Q: How can a small protein grip a surface where hydrophobic patches lie among long, positively charged side chains? That is the problem posed by AmmeMemoRadiSam system protein A from unclassified Elusimicrobiota.

The target sequence, possibly a single domain, is: MRSPADRKRILDFVRAVLEDFLSAPDARGSRMAAGGRRPDILLDDNSPAPVFITLTANGRLRGCVGSLAPESDLLLTLAGTAIRSASRDRRFPPLLPGELAGTRIEVSILSPMEKAADASAIREKTHGVFLRRGGSSGLFLPQVWRQIRSKERFLEELCRSKAGLPPDAWRDPATEIFVFTVEKISE

The starting minibinder, our first reference, is: EEDIIDEIRDKIKKNFGNFSFFSFVDPDKGKKVLTFEEFEEVVKPFNKKYGLSEEQIQDFFDIFF

Backbone model:
């Protein structure tokens, strides 16, 4: 778990990245994401981790993008993910500069994924699950348990709706199952 | 709750045909997805029927897209 000080620094950093990105029209088409200029902030724990960044406006989803293959450190990972959440989520129009002040930021930091021997290792209401077979994969964050209470149904929907696999694919020994937890940091 | 997931899936299928997997980590890589606004229109009758919160609508959206 990140310290209270680092949790605030993370949120301030992500907001600063978005402010910088949106204030420079050329930056939206530039290579500033992930590897570009960023605010000068030092974390006590800058260890790389997979992240998701969720943007909401007026209590409604406005963007949500994740990075499962983190960069060299957490801040670099957050910067690239923040810009993608604001500008490259095809489910939403790009975030406009005028919208940012009314936008809330939530950062989800994922634990290292641990391979499960089988579905019995999945802890309902606690674990997110990453599942893959061949070239197909899917991921549910832990909040999906709010709507799917049965482990069997959870795995069926993960296969069907996210991985594009048969609903019973999670029973196949060739299917790899990984579990993880999430630390949420919200404004 | 789980029954509502099936109902929503059927409504998506009826209004938009088959839809496919969406990747959170590379949204440009997904095949066919709904915008959140399009999804809100799909669930509007269920919101009237079930009284869905914004969090619930987001949770259902995350299941499919």
């Amino acid at each position: 778990m990140r310290s209270p000080a680092d949790r605030k620094r993370i949120l301030d950093f992500v907001r600063a990245v978005l402010e910088d990105f949106l204030s420079a029209p050329d930056a939206r088409g530039s290579r500033m994401a992930a590897g570009g200029r960023r605010p000068d902030i030092l974390l006590d724990d800058n260890s790389p981790a997979p992240v998701f960044i969720t943007l909401t406006a007026n209590g409604r989803l406005r963007g949500c993008v994740g990075s499962l293959a983190p960069e060299s450190d957490l801040l670099l990972t957050l910067a690239g993910t923040a810009i993608r959440s604001a500008s490259r989520d095809r489910r939403f129009p790009p975030l406009l500069p005028g919208e940012l002040a009314g936008t809330r930021i939530e950062v989800s930091i994922l634990s290292p994924m641990e391979k499960a021997a089988d579905a019995s290792a999945i802890r309902e209401k606690t674990h997110g699950v990453f599942l893959r077979r061949g070239g197909s994969s899917g991921l549910f964050l832990p909040q999906v348990w709010r709507q799917i209470r049965s482990k069997e149904r959870f795995l069926e929907e993960l296969c069907r709706s996210k991985a594009g696999l048969p609903p019973d694919a999670w029973r196949d020994p060739a299917t790899e199952i990984f579990v993880f937890t999430v630390e949420k940091i919200s404004e | 709750e789980e029954d509502i997931i099936d109902e929503i899936r059927d409504k998506i299928k009826k209004n938009f045909g088959n839809f496919s997997f969406f990747s959170f980590v590379d949204p440009d890589k997904g095949k066919k997805v709904l915008t959140f606004e399009e999804f809100e229109e799909v669930v509007k009758p269920f919101n009237k029927k079930y009284g869905l919160s914004e969090e619930q609508i987001q949770d259902f959206f995350d299941i499919f897209f």

A: Arginines offer charge for salt bridges and flat faces for packing, so both chemistries are available. All structures and binding effects here come from computation, not measurement.

Q: What do the binder edits V33P and F65T do to binding?

A: It is predicted to strengthen. Pro33 rests against target Arg90 and Arg91, where valine only grazed Arg91. Thr65 keeps a backbone hydrogen bond to target Lys162 and adds a hydrogen bond to Arg91. Either loop edit could be responsible, and both enter the reference.

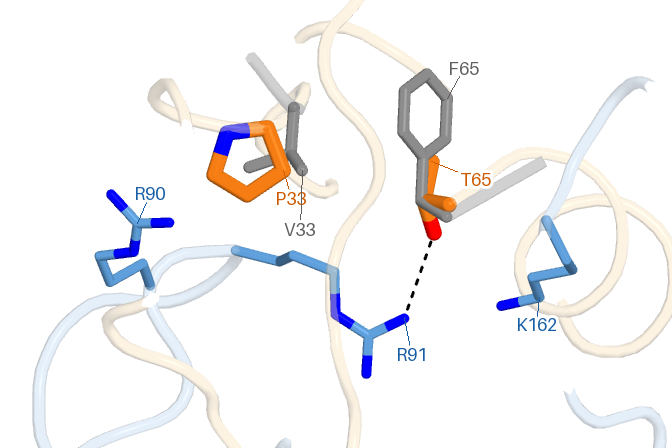
V33P and F65T by target Arg90, Arg91 and Lys162, with old side chains gray, new ones orange and target residues blue. These views use one predicted model apiece and draw its polar contacts as dashes; a bond that most other predictions lack is treated as absent in the text.

Q: Are E1S and E54Q likely to reinforce the interaction?

A: Yes, the model has it reinforced. Ser1 hydrogen-bonds to the backbone of target Gln147, whereas glutamate had no stable partner. Position 54 skims target Gly59 and Arg60 before and after. Both edits are kept, their shares unresolved.

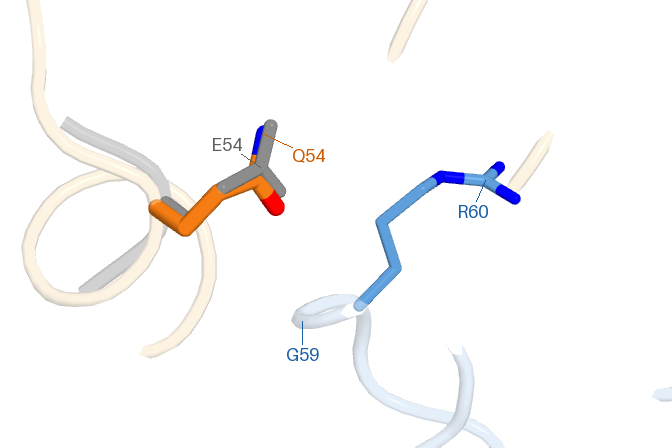
E54Q beside target Gly59 and Arg60.

Q: With F36L and F61L as the only differences, would binding stay the same?

A: No, it is expected to decrease. The binder's Phe36 and Phe61 both cover target Leu61 and Phe92. The smaller leucines lose reach, position 36 to Leu61 and position 61 to Arg91 and Phe92, probably leaving this patch underfilled. The reference stands.

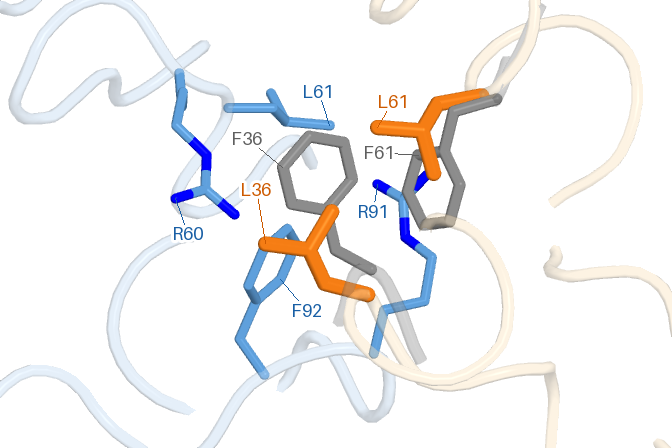
F36L and F61L among target Arg60, Leu61, Arg91 and Phe92.

Q: Can F22Y with F61Y be considered beneficial?

A: No, the pair is predicted to be detrimental and is dropped. Tyr22 merely brushes target Arg90 and Lys162, and Tyr61 loses target Phe92. A hydroxyl may sit badly in that hydrophobic patch, though neither edit is isolated.

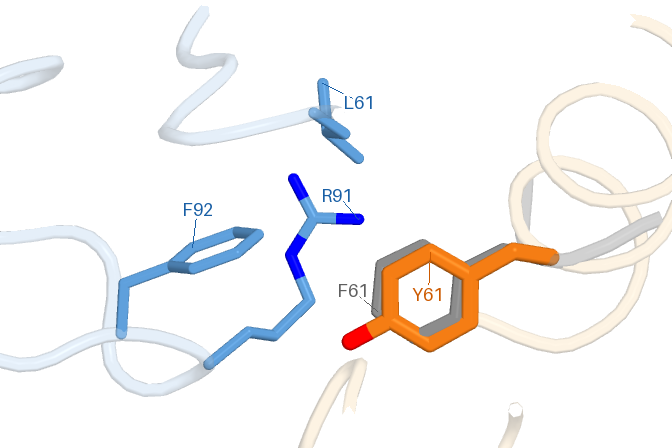
F61Y near target Leu61, Arg91 and Phe92.

Q: How do I5W and R9T look?

A: Very poor: predicted binding deteriorates sharply, with no reliable placement of the binder. In the reference, which stays, the first helix sets Ile5 against target Gln147, Ile148 and Glu157, while Arg9 forms a salt bridge with Glu157. Tryptophan's bulk, the missing charge, or both could be to blame.

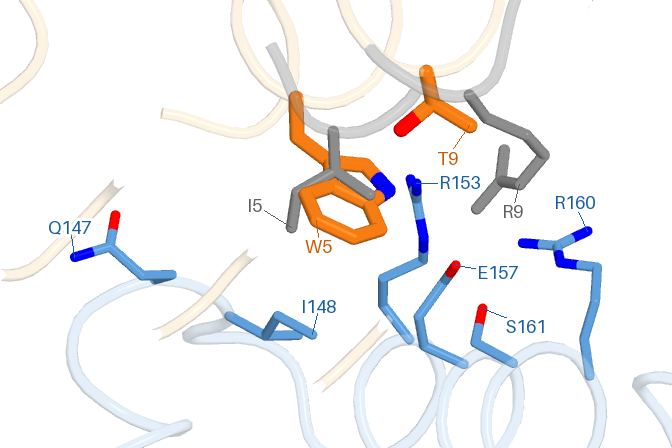
I5W and R9T, laid onto the earlier pose, near target Ile148, Arg153 and Glu157.

Q: Would E40L with F61L hurt the grip?

A: No, predicted binding holds steady, and the reference is unchanged. Leu40 gives up a salt bridge to target Arg60, and the binder's Leu61 again reaches only target Leu61. With Phe36 present, these losses seem tolerable.

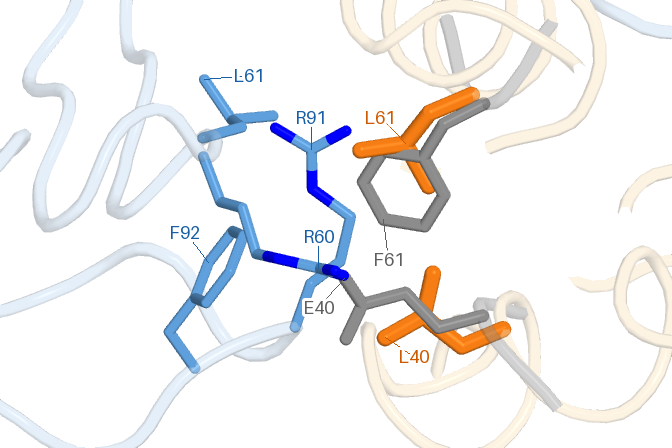
E40L and F61L near target Arg60, Leu61, Arg91 and Phe92.

Q: What consequence does F36L have alone?

A: Essentially none is predicted, so it is not adopted. Leu36 still meets target Phe92, but loses target Leu61 and a backbone hydrogen bond to Arg91. Together with the earlier designs, this suggests that either ring can be spared, but not both.

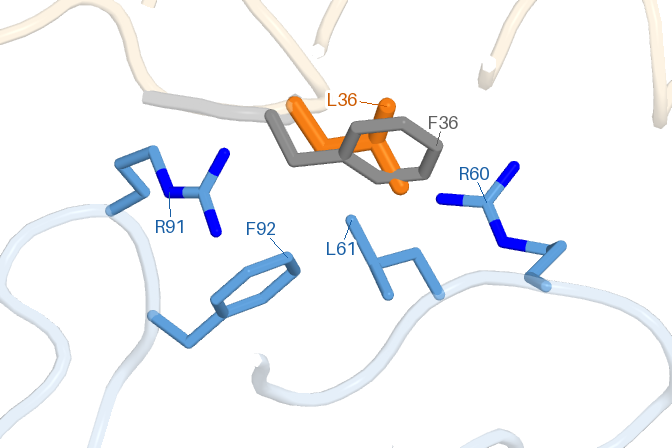
F36L facing target Arg60, Leu61, Arg91 and Phe92.

Q: Should F21T and D62L reinforce the interaction?

A: Yes, in the prediction they do, and both are carried forward. Position 21 has no persistent contact either way. Leu62, in the third helix, keeps the backbone bond to target Lys162 and gains packing against Cys64. A nonpolar side chain plausibly suits that spot better than a carboxylate, although F21T may contribute.

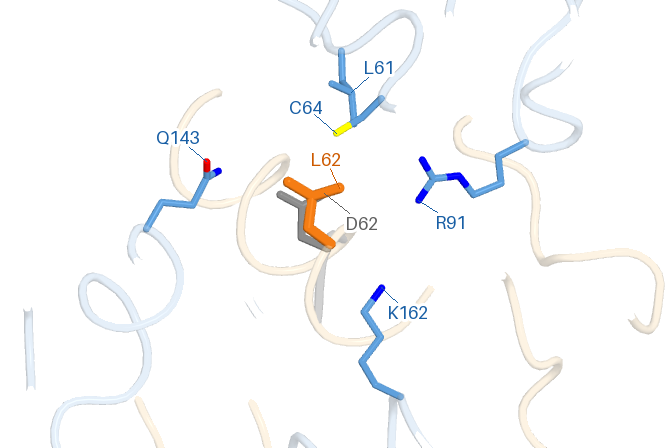
D62L near target Leu61, Cys64 and Lys162.

Q: Would binding remain the same with K29V and E55M?

A: Yes, about the same by computation, so neither is kept. Position 29 bonds to target Arg90 through its backbone, which valine preserves. Met55 still lies along target Arg146 but cannot form glutamate's salt bridge, which appears dispensable.

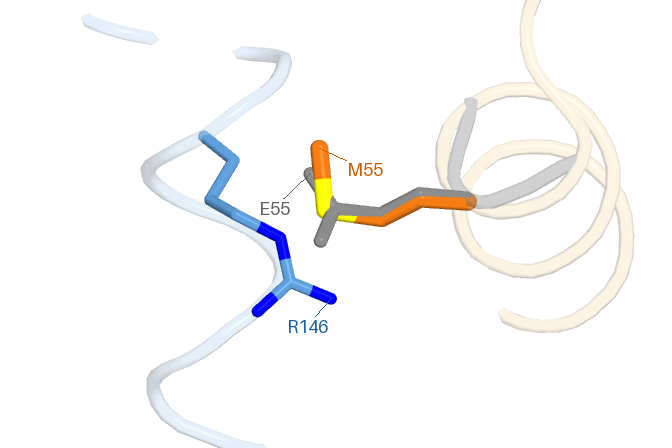
E55M alongside target Arg146.

Q: Are V25S and Q58R beneficial?

A: No, they are predicted to be inconsequential and are left out. Ser25 loses valine's packing on target Gly66, Ser67 and Leu68. Arg58 still touches target Leu61 but brings positive charge near Arg146 and Lys184. The contacts do not explain why this costs so little.

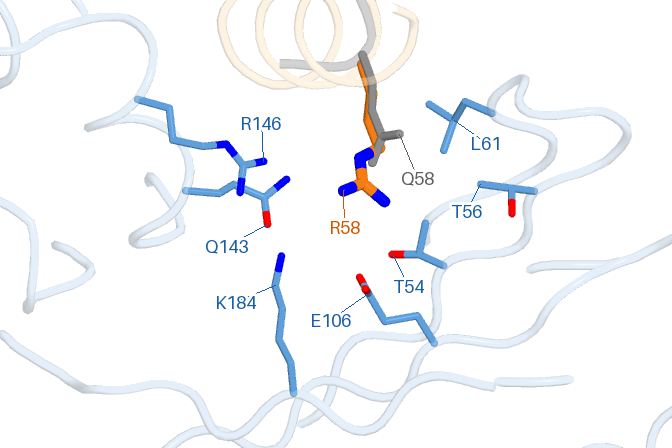
Q58R near target Leu61, Arg146 and Lys184.

Q: What is the outlook for K31I and E55D?

A: Unremarkable, with modelled binding about level and the reference retained. Ile31 maintains the backbone bond to target Arg90. The shorter Asp55 hardly reaches target Arg146, again suggesting that this salt bridge matters little.

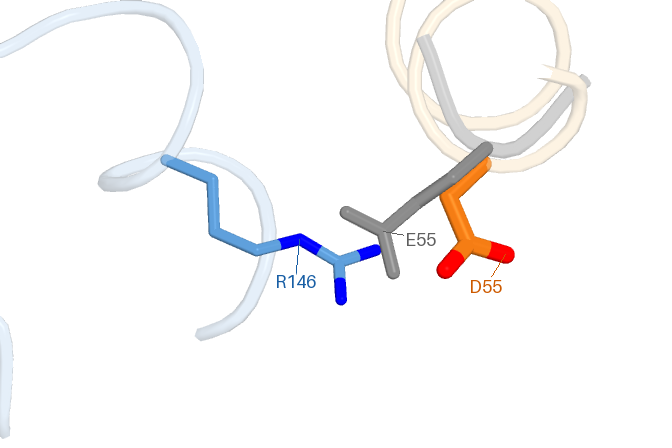
E55D next to target Arg146.

Q: Would F24A weaken the binder's hold?

A: No, it is predicted to improve it, and joins the reference. Alanine gives up the ring's contacts with target Phe52, Arg91 and Lys162, but keeps the backbone-to-backbone hydrogen bond with Gly66. The binder's neighboring Val25 now reaches Phe52, so the ring may have crowded the loop against this strand.

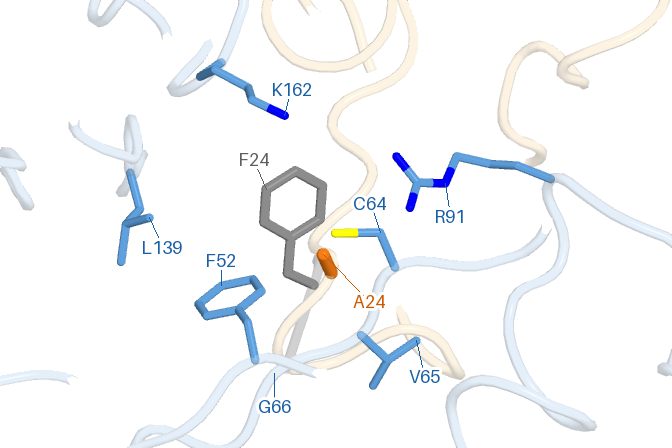
F24A near target Phe52, Gly66, Arg91 and Lys162.

Q: What follows from Q58N and F64L?

A: Stronger predicted binding, and both are adopted. Asn58 still packs against target Leu61, and its shorter amide adds hydrogen bonds to the backbone of Gly59 and Leu61. Leu64 largely withdraws from target Ser161, and the binder's Ser1 loses its bond to target Gln147. The new bonds are a plausible, unisolated cause.

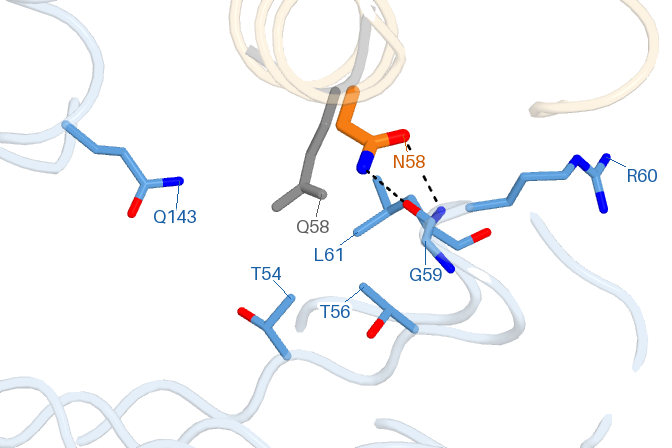
Q58N by target Gly59, Arg60 and Leu61.

Q: Are F61Y and L62Y likely to strengthen the interaction?

A: No, the model has it undermined, and both are discarded. Tyr62 trades target Leu61 and Cys64 for packing around Phe140 and Val144, plus hydrogen bonds to the backbone of Leu139 and Leu141. Tyr61 again loses target Phe92. Both designs containing F61Y fare worse, making it a suspect without clearing L62Y.

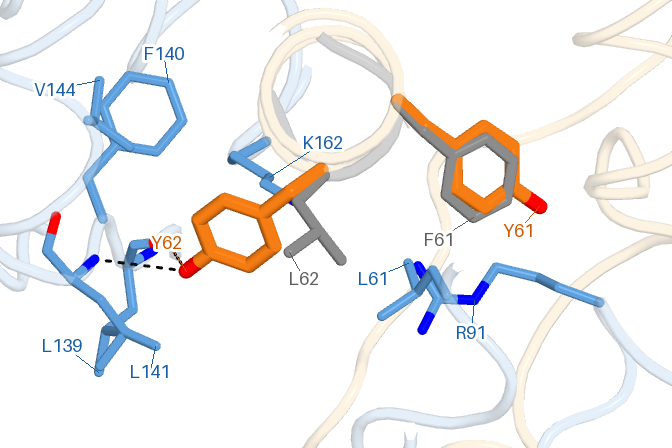
F61Y and L62Y among target Leu61, Phe92, Phe140 and Val144.

Q: If only E2H and D59N changed, would binding hold?

A: Yes, it is expected to stay similar, so the reference does too. His2 loses the salt bridge to target Arg153 and backbone partners at Arg149 and Ser150. Asn59 loses its salt bridge to target Arg146 and shifts its hydrogen bond from Gln147 to Gln143. Neither charge seems essential.

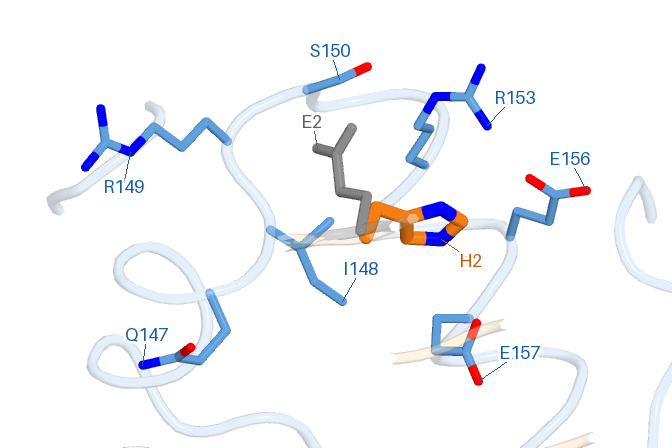
E2H near target Arg149, Ser150 and Arg153.

Q: Do E2N and L34F count as beneficial?

A: No, their predicted effect is negligible, and neither is retained. Asn2 lies against target Ile148 and Arg153 without glutamate's polar bonds. Phe34, like leucine, scarcely meets target Arg91.

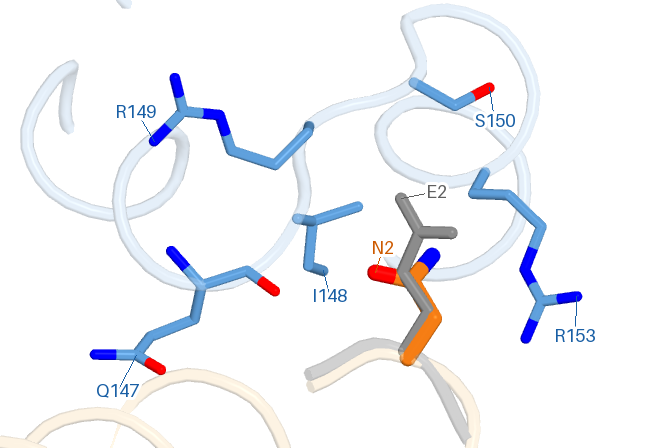
E2N near target Ile148 and Arg153.

Q: How do T21N and F61Q look?

A: Neutral, with computed binding much the same, so they are not taken up. Asn21 loses threonine's contact with target Lys162, and Gln61 holds only target Leu61. Since polar glutamine is tolerated, any trouble with tyrosine here may lie in its shape more than its polarity.

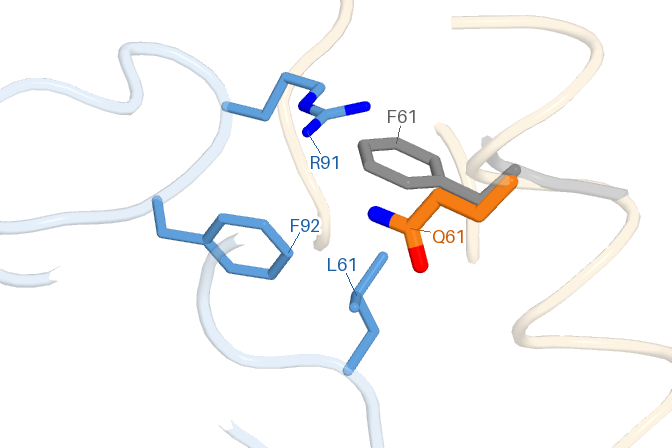
F61Q facing target Leu61, Arg91 and Phe92.

Q: Which design is best overall?

A: The reference carrying E1S, F21T, F24A, V33P, E54Q, Q58N, D62L, F64L and F65T. It is predicted to bind far better than the start, with a confidently modelled interface.

Its sequence is: SEDIIDEIRDKIKKNFGNFSTFSAVDPDKGKKPLTFEEFEEVVKPFNKKYGLSQEQINDFFLILT

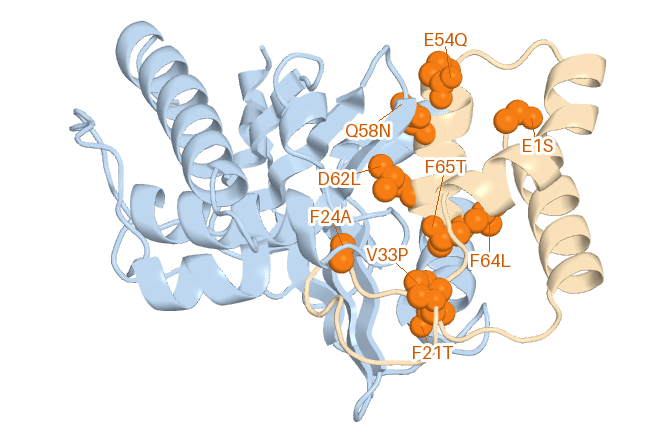
The final complex, with the target pale blue, the binder pale orange and changed side chains as orange spheres.

Q: What does this target want from a binder?

A: The predictions favor keeping Ile5 against target Ile148 and Arg9 paired with target Glu157. They favor phenylalanine at binder position 36 or 61, or both, over target Leu61 and Phe92. Position 24 does better small, letting its backbone meet target Gly66 while Val25 covers Phe52.

Also favored, though each comes with a companion edit, are a short amide at 58 for the target's backbone, leucine at 62 for target Cys64, and Pro33 and Thr65 around target Arg91.

The predictions argue against combining I5W with R9T, shrinking both rings to leucine, and probably tyrosine at 61. Despite the target's many arginines, the acids at binder positions 2, 40, 55 and 59 each appear replaceable, so close fit and backbone hydrogen bonds seem to count for more than those salt bridges.